Student: The target is a bacterial nuclear transport factor 2 family protein: MLRLQPFWEKRASARDQNTMATEAEKSSIAENFIAALRNRDWKLLHTLFTEDAVWSLPGSSLISGEAQGADAVVVRARLITSYNLTFTLKHILIGQYGVALSLNNTAERDGKILDEHLATVFSLRNGKIARIDTYLSDVDMANAFFV

The starting minibinder is: SSSISELKRRLAEAAREAVEILEEEEESGSSGEAAELMRIIIAALMYLYDKLKKARAGGDESGESGIDLEEVEKIIDAAEAYLEELKRARQ

Predicted starting complex, target first:
Amino acid sequence: MLRLQPFWEKRASARDQNTMATEAEKSSIAENFIAALRNRDWKLLHTLFTEDAVWSLPGSSLISGEAQGADAVVVRARLITSYNLTFTLKHILIGQYGVALSLNNTAERDGKILDEHLATVFSLRNGKIARIDTYLSDVDMANAFFV
Amino acid sequence: SSSISELKRRLAEAAREAVEILEEEEESGSSGEAAELMRIIIAALMYLYDKLKKARAGGDESGESGIDLEEVEKIIDAAEAYLEELKRARQ
């Protein structure tokens, strides 16, 4: 049985290409991202990204700057996890074109305490992460910790 | 003489190898000195990779936008040689 779609639904913009991802699919991507980091499941993590994915992270630390391409994004994730952080997920935030994580990351290393709150914003394309933009509560703390 | 594409490939491969070594060092419970050096090497390789990629995205035909490709190649040569030496020592 055919259903006619309203004409405005057929004229989806290029930005609306990501509206095919449901709320459940967005949540699943976010959950898989954090689970991959916690379990150090790099094969799973790599599957979440487009080939040309970019991760932008503020600051001047060893983990800061832009990581370009899925392989580089995974290398950054592996570098970050080498500091043995505890990742505490506060919220998964659903956007029209993406999904974001509200996180609290904690660690203790060489007498330094990391206790930062952050947003990790995923821009999706065709059901995969095309861009990560990370926002930190304390860039100076991150610069001092990730040495 | 290596192209920007080849240098980017070598940088990515070296960074991947370095992160594998970093993970082995942490699993073994070795001293933190080897892990600290490996983190610096990984960060440097990723920084160079980003610079080469941005120079190309900036529209410069050769990737000569303030980057000395001979110097980048020397850094890659040194990193590859060091990582290979570490791999031999771990056998």

Tutor: All structures and outcomes here are computed rather than measured, so real binding may differ.

Student: The first trial swaps binder E to A at position 23 and M to V at position 46. How does affinity compare with the template, our best design so far?

Tutor: It is predicted to be far lower. In the template, E23 hydrogen-bonds to target W42 and forms a salt bridge with target R78, while M46 rests against target V75 and R76. The variant has no reliable placement. Shorter side chains may miss those partners, but neither swap can be blamed alone.

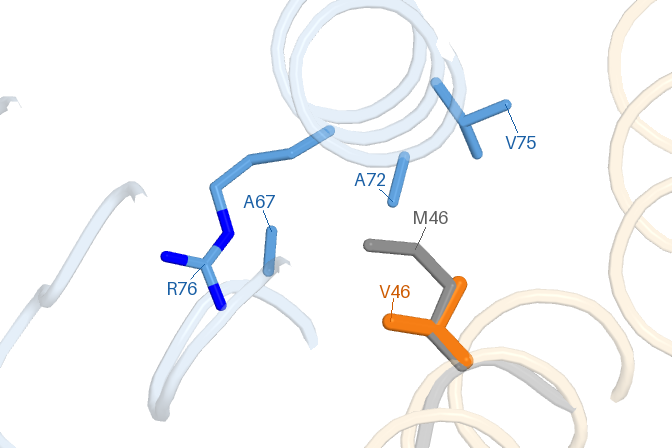
M to V at position 46, overlaid on the earlier pose near target V75 and R76, with the old side chain gray, the new orange and target residues blue. Throughout, dashed lines are the polar contacts of just the one model drawn; some don't hold up in repeat predictions, and the text doesn't count them.

Student: Does binding get better or worse with I to V at position 42 and D to N at position 50?

Tutor: Better, most likely, and this becomes the template. V42 settles against target L79, which I42 only grazes. D50 sits near the similarly negative target E66, whereas neutral N50 packs against it, plausibly relieving repulsion. Binder Y49 also gains contact with target A72.

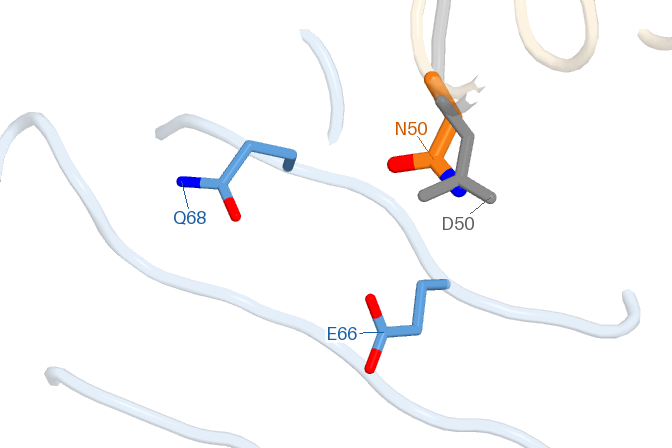
D to N at position 50, beside target E66 and Q68.

Student: Would E to A at position 20 with R to H at position 39 beat the template?

Tutor: Probably not; it would fall far short. Position 20 skims target R78 either way. H39 keeps arginine's contacts with target L79, Y83 and the S82 side chain, but loses the bond to that serine's backbone. A compact ring may substitute poorly for a long, positive chain.

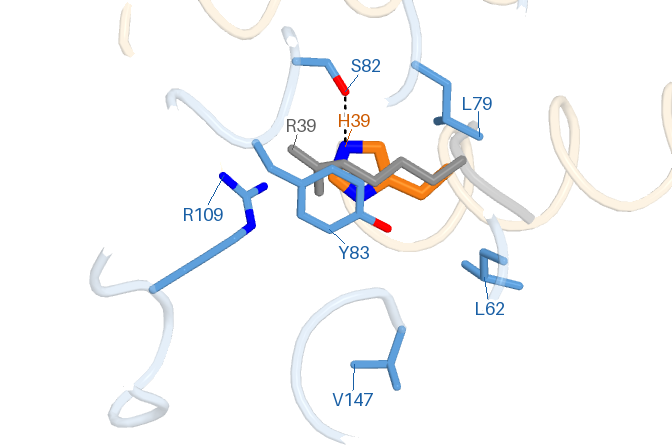
R to H at position 39, near target L79, S82 and Y83.

Student: Would E to Y at position 20, L to Q at position 22 and Y to F at position 49 improve our binder?

Tutor: No, a large predicted setback. Beforehand, E20 brushes target R78, L22 lies against target S82, and Y49 meets target Q68 and A72. Afterward, no bound arrangement is trustworthy. Losing a hydrophobic leucine is one possible cause.

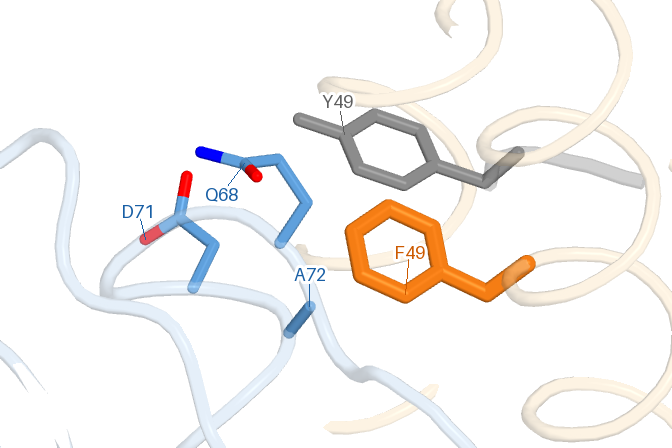
Y to F at position 49, near target Q68, D71 and A72.

Student: Is E to T at position 26 with R to N at position 39 likely to harm binding?

Tutor: Yes, likely very harmful. E26 has only marginal contact with target S82 and N84, while R39 is closely engaged. Asparagine may be too short to replace it, though the variant's placement is too uncertain to tell.

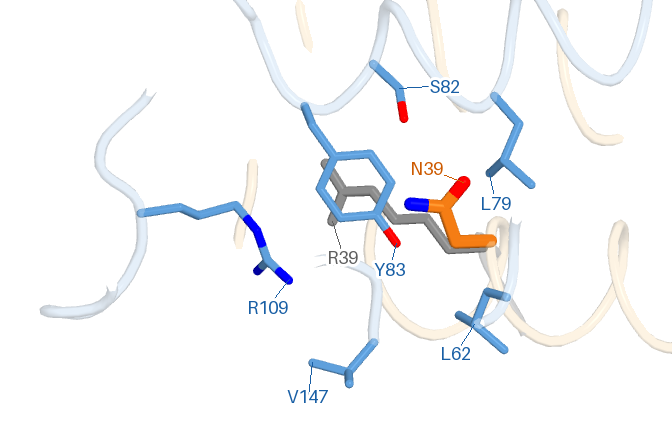
R to N at position 39, overlaid on the earlier pose near target L79, S82 and Y83.

Student: How would binding shift with L to Q at position 22 and R to V at position 39?

Tutor: It would probably weaken sharply. Both original residues touch target S82, and the variant finds no dependable fit. Valine lacks arginine's reach and glutamine is more polar than leucine, so either could contribute.

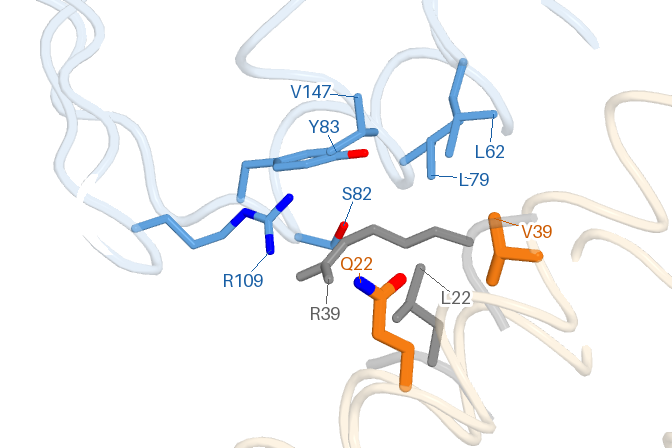
R to V at position 39 and L to Q at position 22, overlaid on the earlier pose near target S82 and Y83.

Student: Imagine E to Q at position 26, E to D at position 36 and A to K at position 57. How would affinity compare?

Tutor: Higher affinity is expected, and all three swaps carry forward. Q26 turns a glancing contact into packing and a hydrogen bond to the backbone of target S82. D36 remains near negative target D110 but gains a salt bridge with target R109. Loop position 57 has no lasting contact either way, so the new polar pairings seem the likelier explanation.

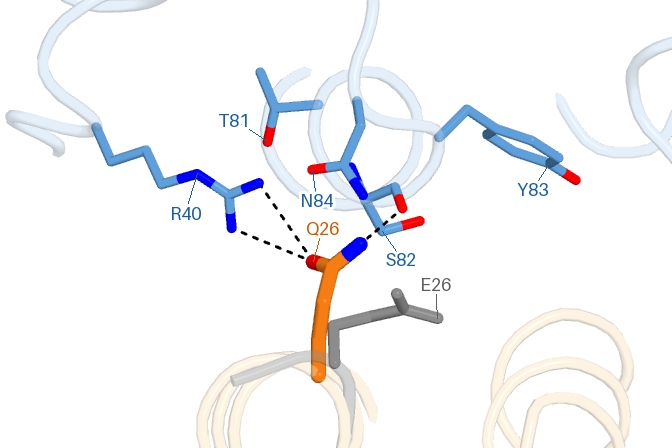
E to Q at position 26, near target S82 and N84.

Student: Is binding better or worse with V to Q at position 19 and E to D at position 23?

Tutor: Much worse, most likely. Q19 keeps valine's contact with target R78 and adds packing and a backbone hydrogen bond at target V75. The shorter D23 retains the salt bridge to target R78 but loses target W42, suggesting that reach matters as well as charge.

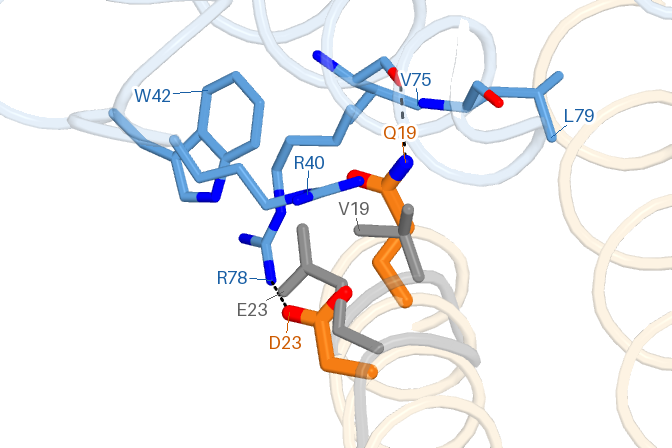
V to Q at position 19 and E to D at position 23, near target W42, V75 and R78.

Student: Would a trial of E to W at position 20 and Q to N at position 26 beat the template?

Tutor: Probably not; they'd be even, so the template stays. Even bulky W20 only skims target R78. N26 loses glutamine's packing but keeps the bond to the backbone of target S82, which may be enough.

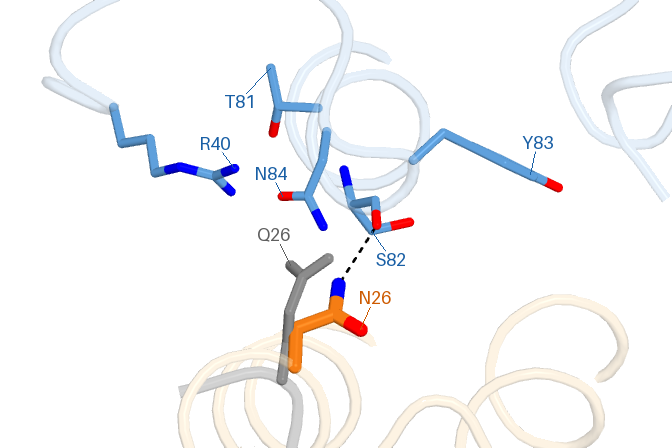
Q to N at position 26, near target S82 and N84.

Student: Would R to A at position 16 with M to R at position 46 be an improvement?

Tutor: No, a major setback is predicted. A16 loses faint contacts with target V75 and R78. R46 trades methionine's packing for hydrogen bonds to the backbone of target L62 and S64, and the binder shifts. Placing a positive charge near target R76 may cost more than those bonds return.

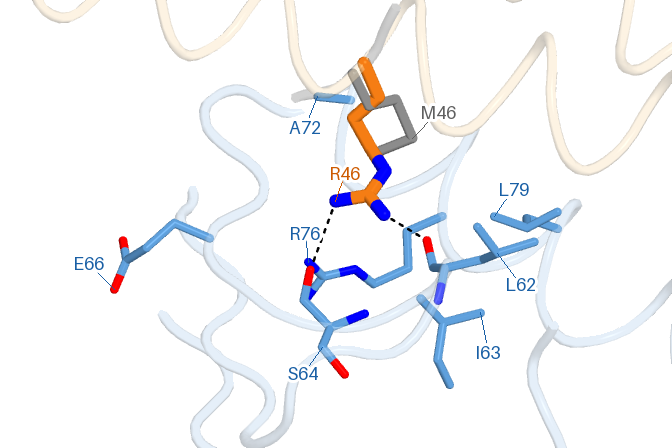
M to R at position 46, near target L62, S64 and R76.

Student: Are L to N at position 22 and E to Q at position 23 likely to hurt?

Tutor: Yes, probably severely. The template's contacts here are target S82, W42 and R78, but the variant cannot be placed with confidence. Neutral Q23 cannot form a salt bridge, and N22 gives up hydrophobic bulk; either loss may matter.

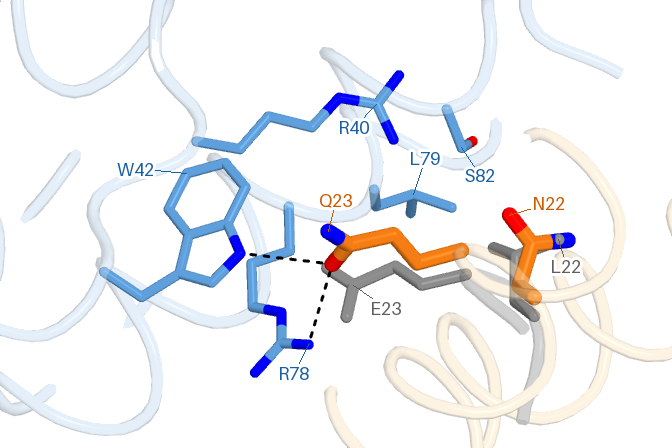
E to Q at position 23 and L to N at position 22, near target W42, R78 and S82.

Student: How would binding shift with R to Q at position 39 and N to R at position 50?

Tutor: It would likely weaken. Q39 keeps its packing and hydrogen-bonds to target S82 and R109, but loses the serine backbone bond. R50 replaces light contacts with packing against target E66 and a bond to the backbone of target S64. These contacts don't readily explain the decline.

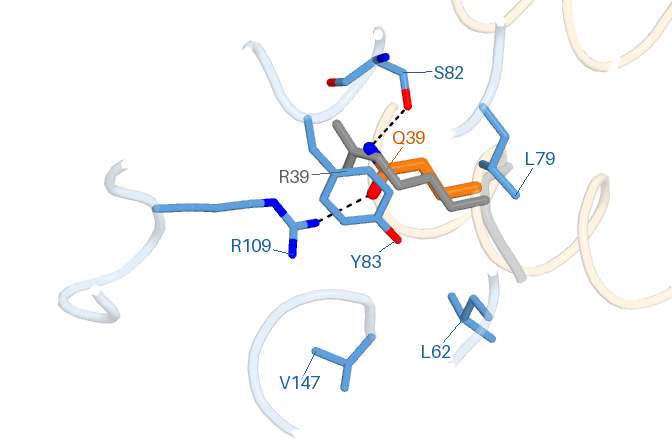
R to Q at position 39, near target S82, Y83 and R109.

Student: Picture Y to H at position 49 and K to A at position 53. How would affinity compare?

Tutor: It is modelled as higher, making this the template. Position 49 still brushes target Q68 and A72, and position 53 still packs against that glutamine. Elsewhere, binder V19 gains target V75 and binder M46 gains target A72. Smaller side chains may let the helices settle closer.

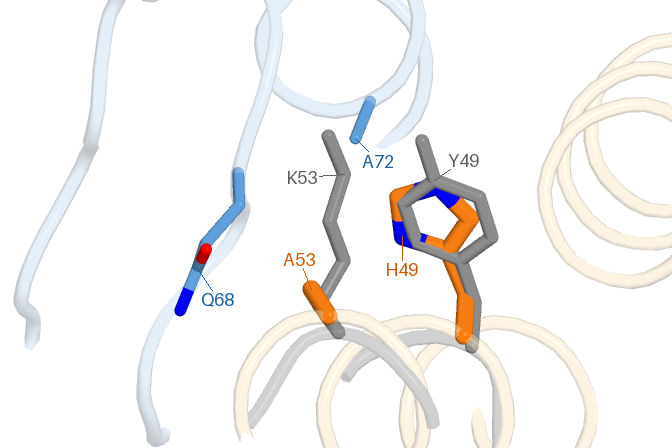
Y to H at position 49 and K to A at position 53, near target Q68 and A72.

Student: Does binding get better or worse with M to L at position 46 and K to A at position 54?

Tutor: Most likely neither, so the template stands. Like methionine, L46 contacts target A72, V75 and R76, suggesting that a similarly sized hydrophobic chain suffices. A54 loses slight contacts with target E66 and Q68, while binder A15 picks up target V75.

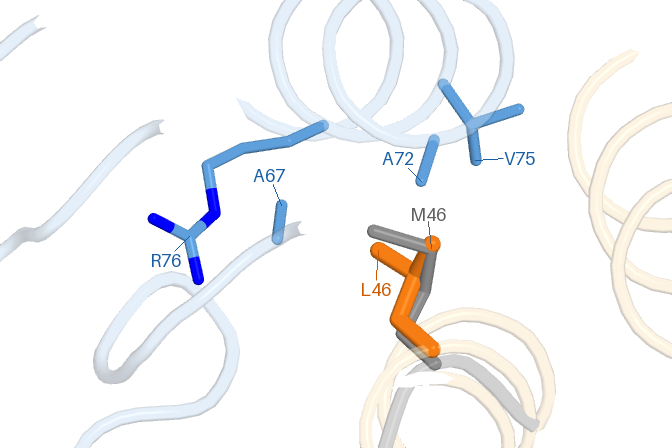
M to L at position 46, near target A72, V75 and R76.

Student: If built, would A to R at position 12 with R to I at position 16 outdo the template?

Tutor: Probably not; they'd be level, and neither swap is kept. Unlike A12, R12 reaches target D71 and forms a salt bridge. Position 16 goes from grazing target V75 and R78 to touching that aspartate too. However, binder V19 loses target V75, perhaps offsetting the gains.

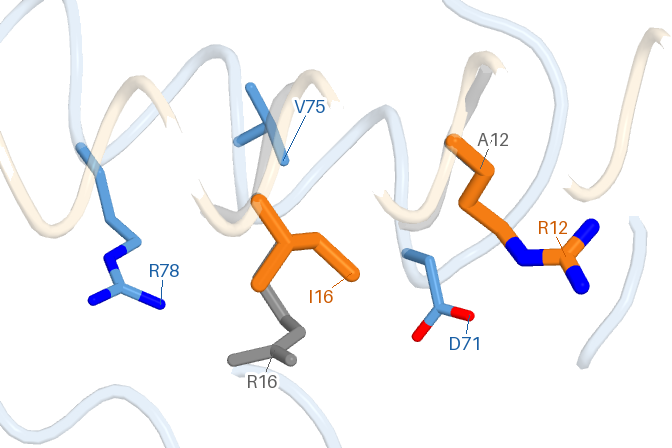
R to I at position 16 and A to R at position 12, near target D71, V75 and R78.

Student: Would R to K at position 39 and K to L at position 54 improve things?

Tutor: No, it's a predicted lateral move, leaving the template unchanged. Position 54 stays peripheral. K39 packs against target L79, S82 and Y83 without arginine's hydrogen bonds. Length and positive charge may therefore matter more than those bonds, despite nearby target R109.

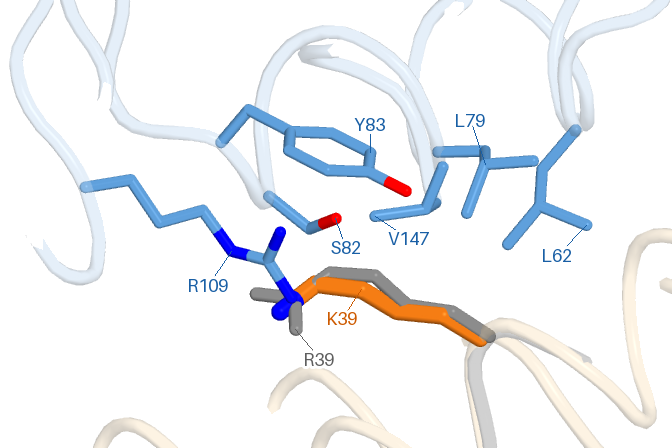
R to K at position 39, near target L79, S82, Y83 and R109.

Student: Which design is best overall?

Tutor: The one carrying Q26, D36, V42, H49, N50, A53 and K57. It is predicted to be far better than the start, with a confidently modelled interface: SSSISELKRRLAEAAREAVEILEEEQESGSSGEAADLMRIIVAALMYLHNKLAKARKGGDESGESGIDLEEVEKIIDAAEAYLEELKRARQ

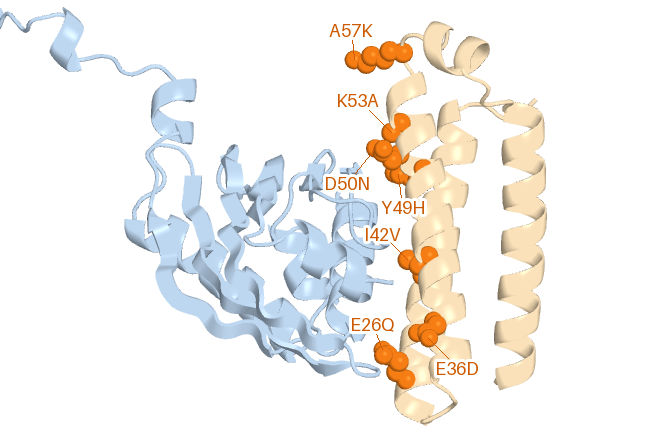
The final complex, with the target pale blue, the binder pale orange and side chains differing from the start as orange spheres.

Student: What does this target want from a binder?

Tutor: Since the swaps come in groups, individual preferences are inferences. On the binder's first helix, the predictions favor V19 against target V75 and R78, hydrophobic L22 and an amide at position 26 beside target S82, and glutamate at position 23 reaching target W42 and R78.

On its second helix, they favor arginine or lysine at position 39 across target L79 and Y83, and methionine or leucine at position 46 against target A72, V75 and R76. Support comes from acidic D36 by target R109, neutral N50 by target E66, and small V42, A43 and A53 against target L79, L62 and Q68, respectively.

They argue against making position 22 polar, shortening or neutralizing positions 23 and 39, and putting valine or arginine at position 46.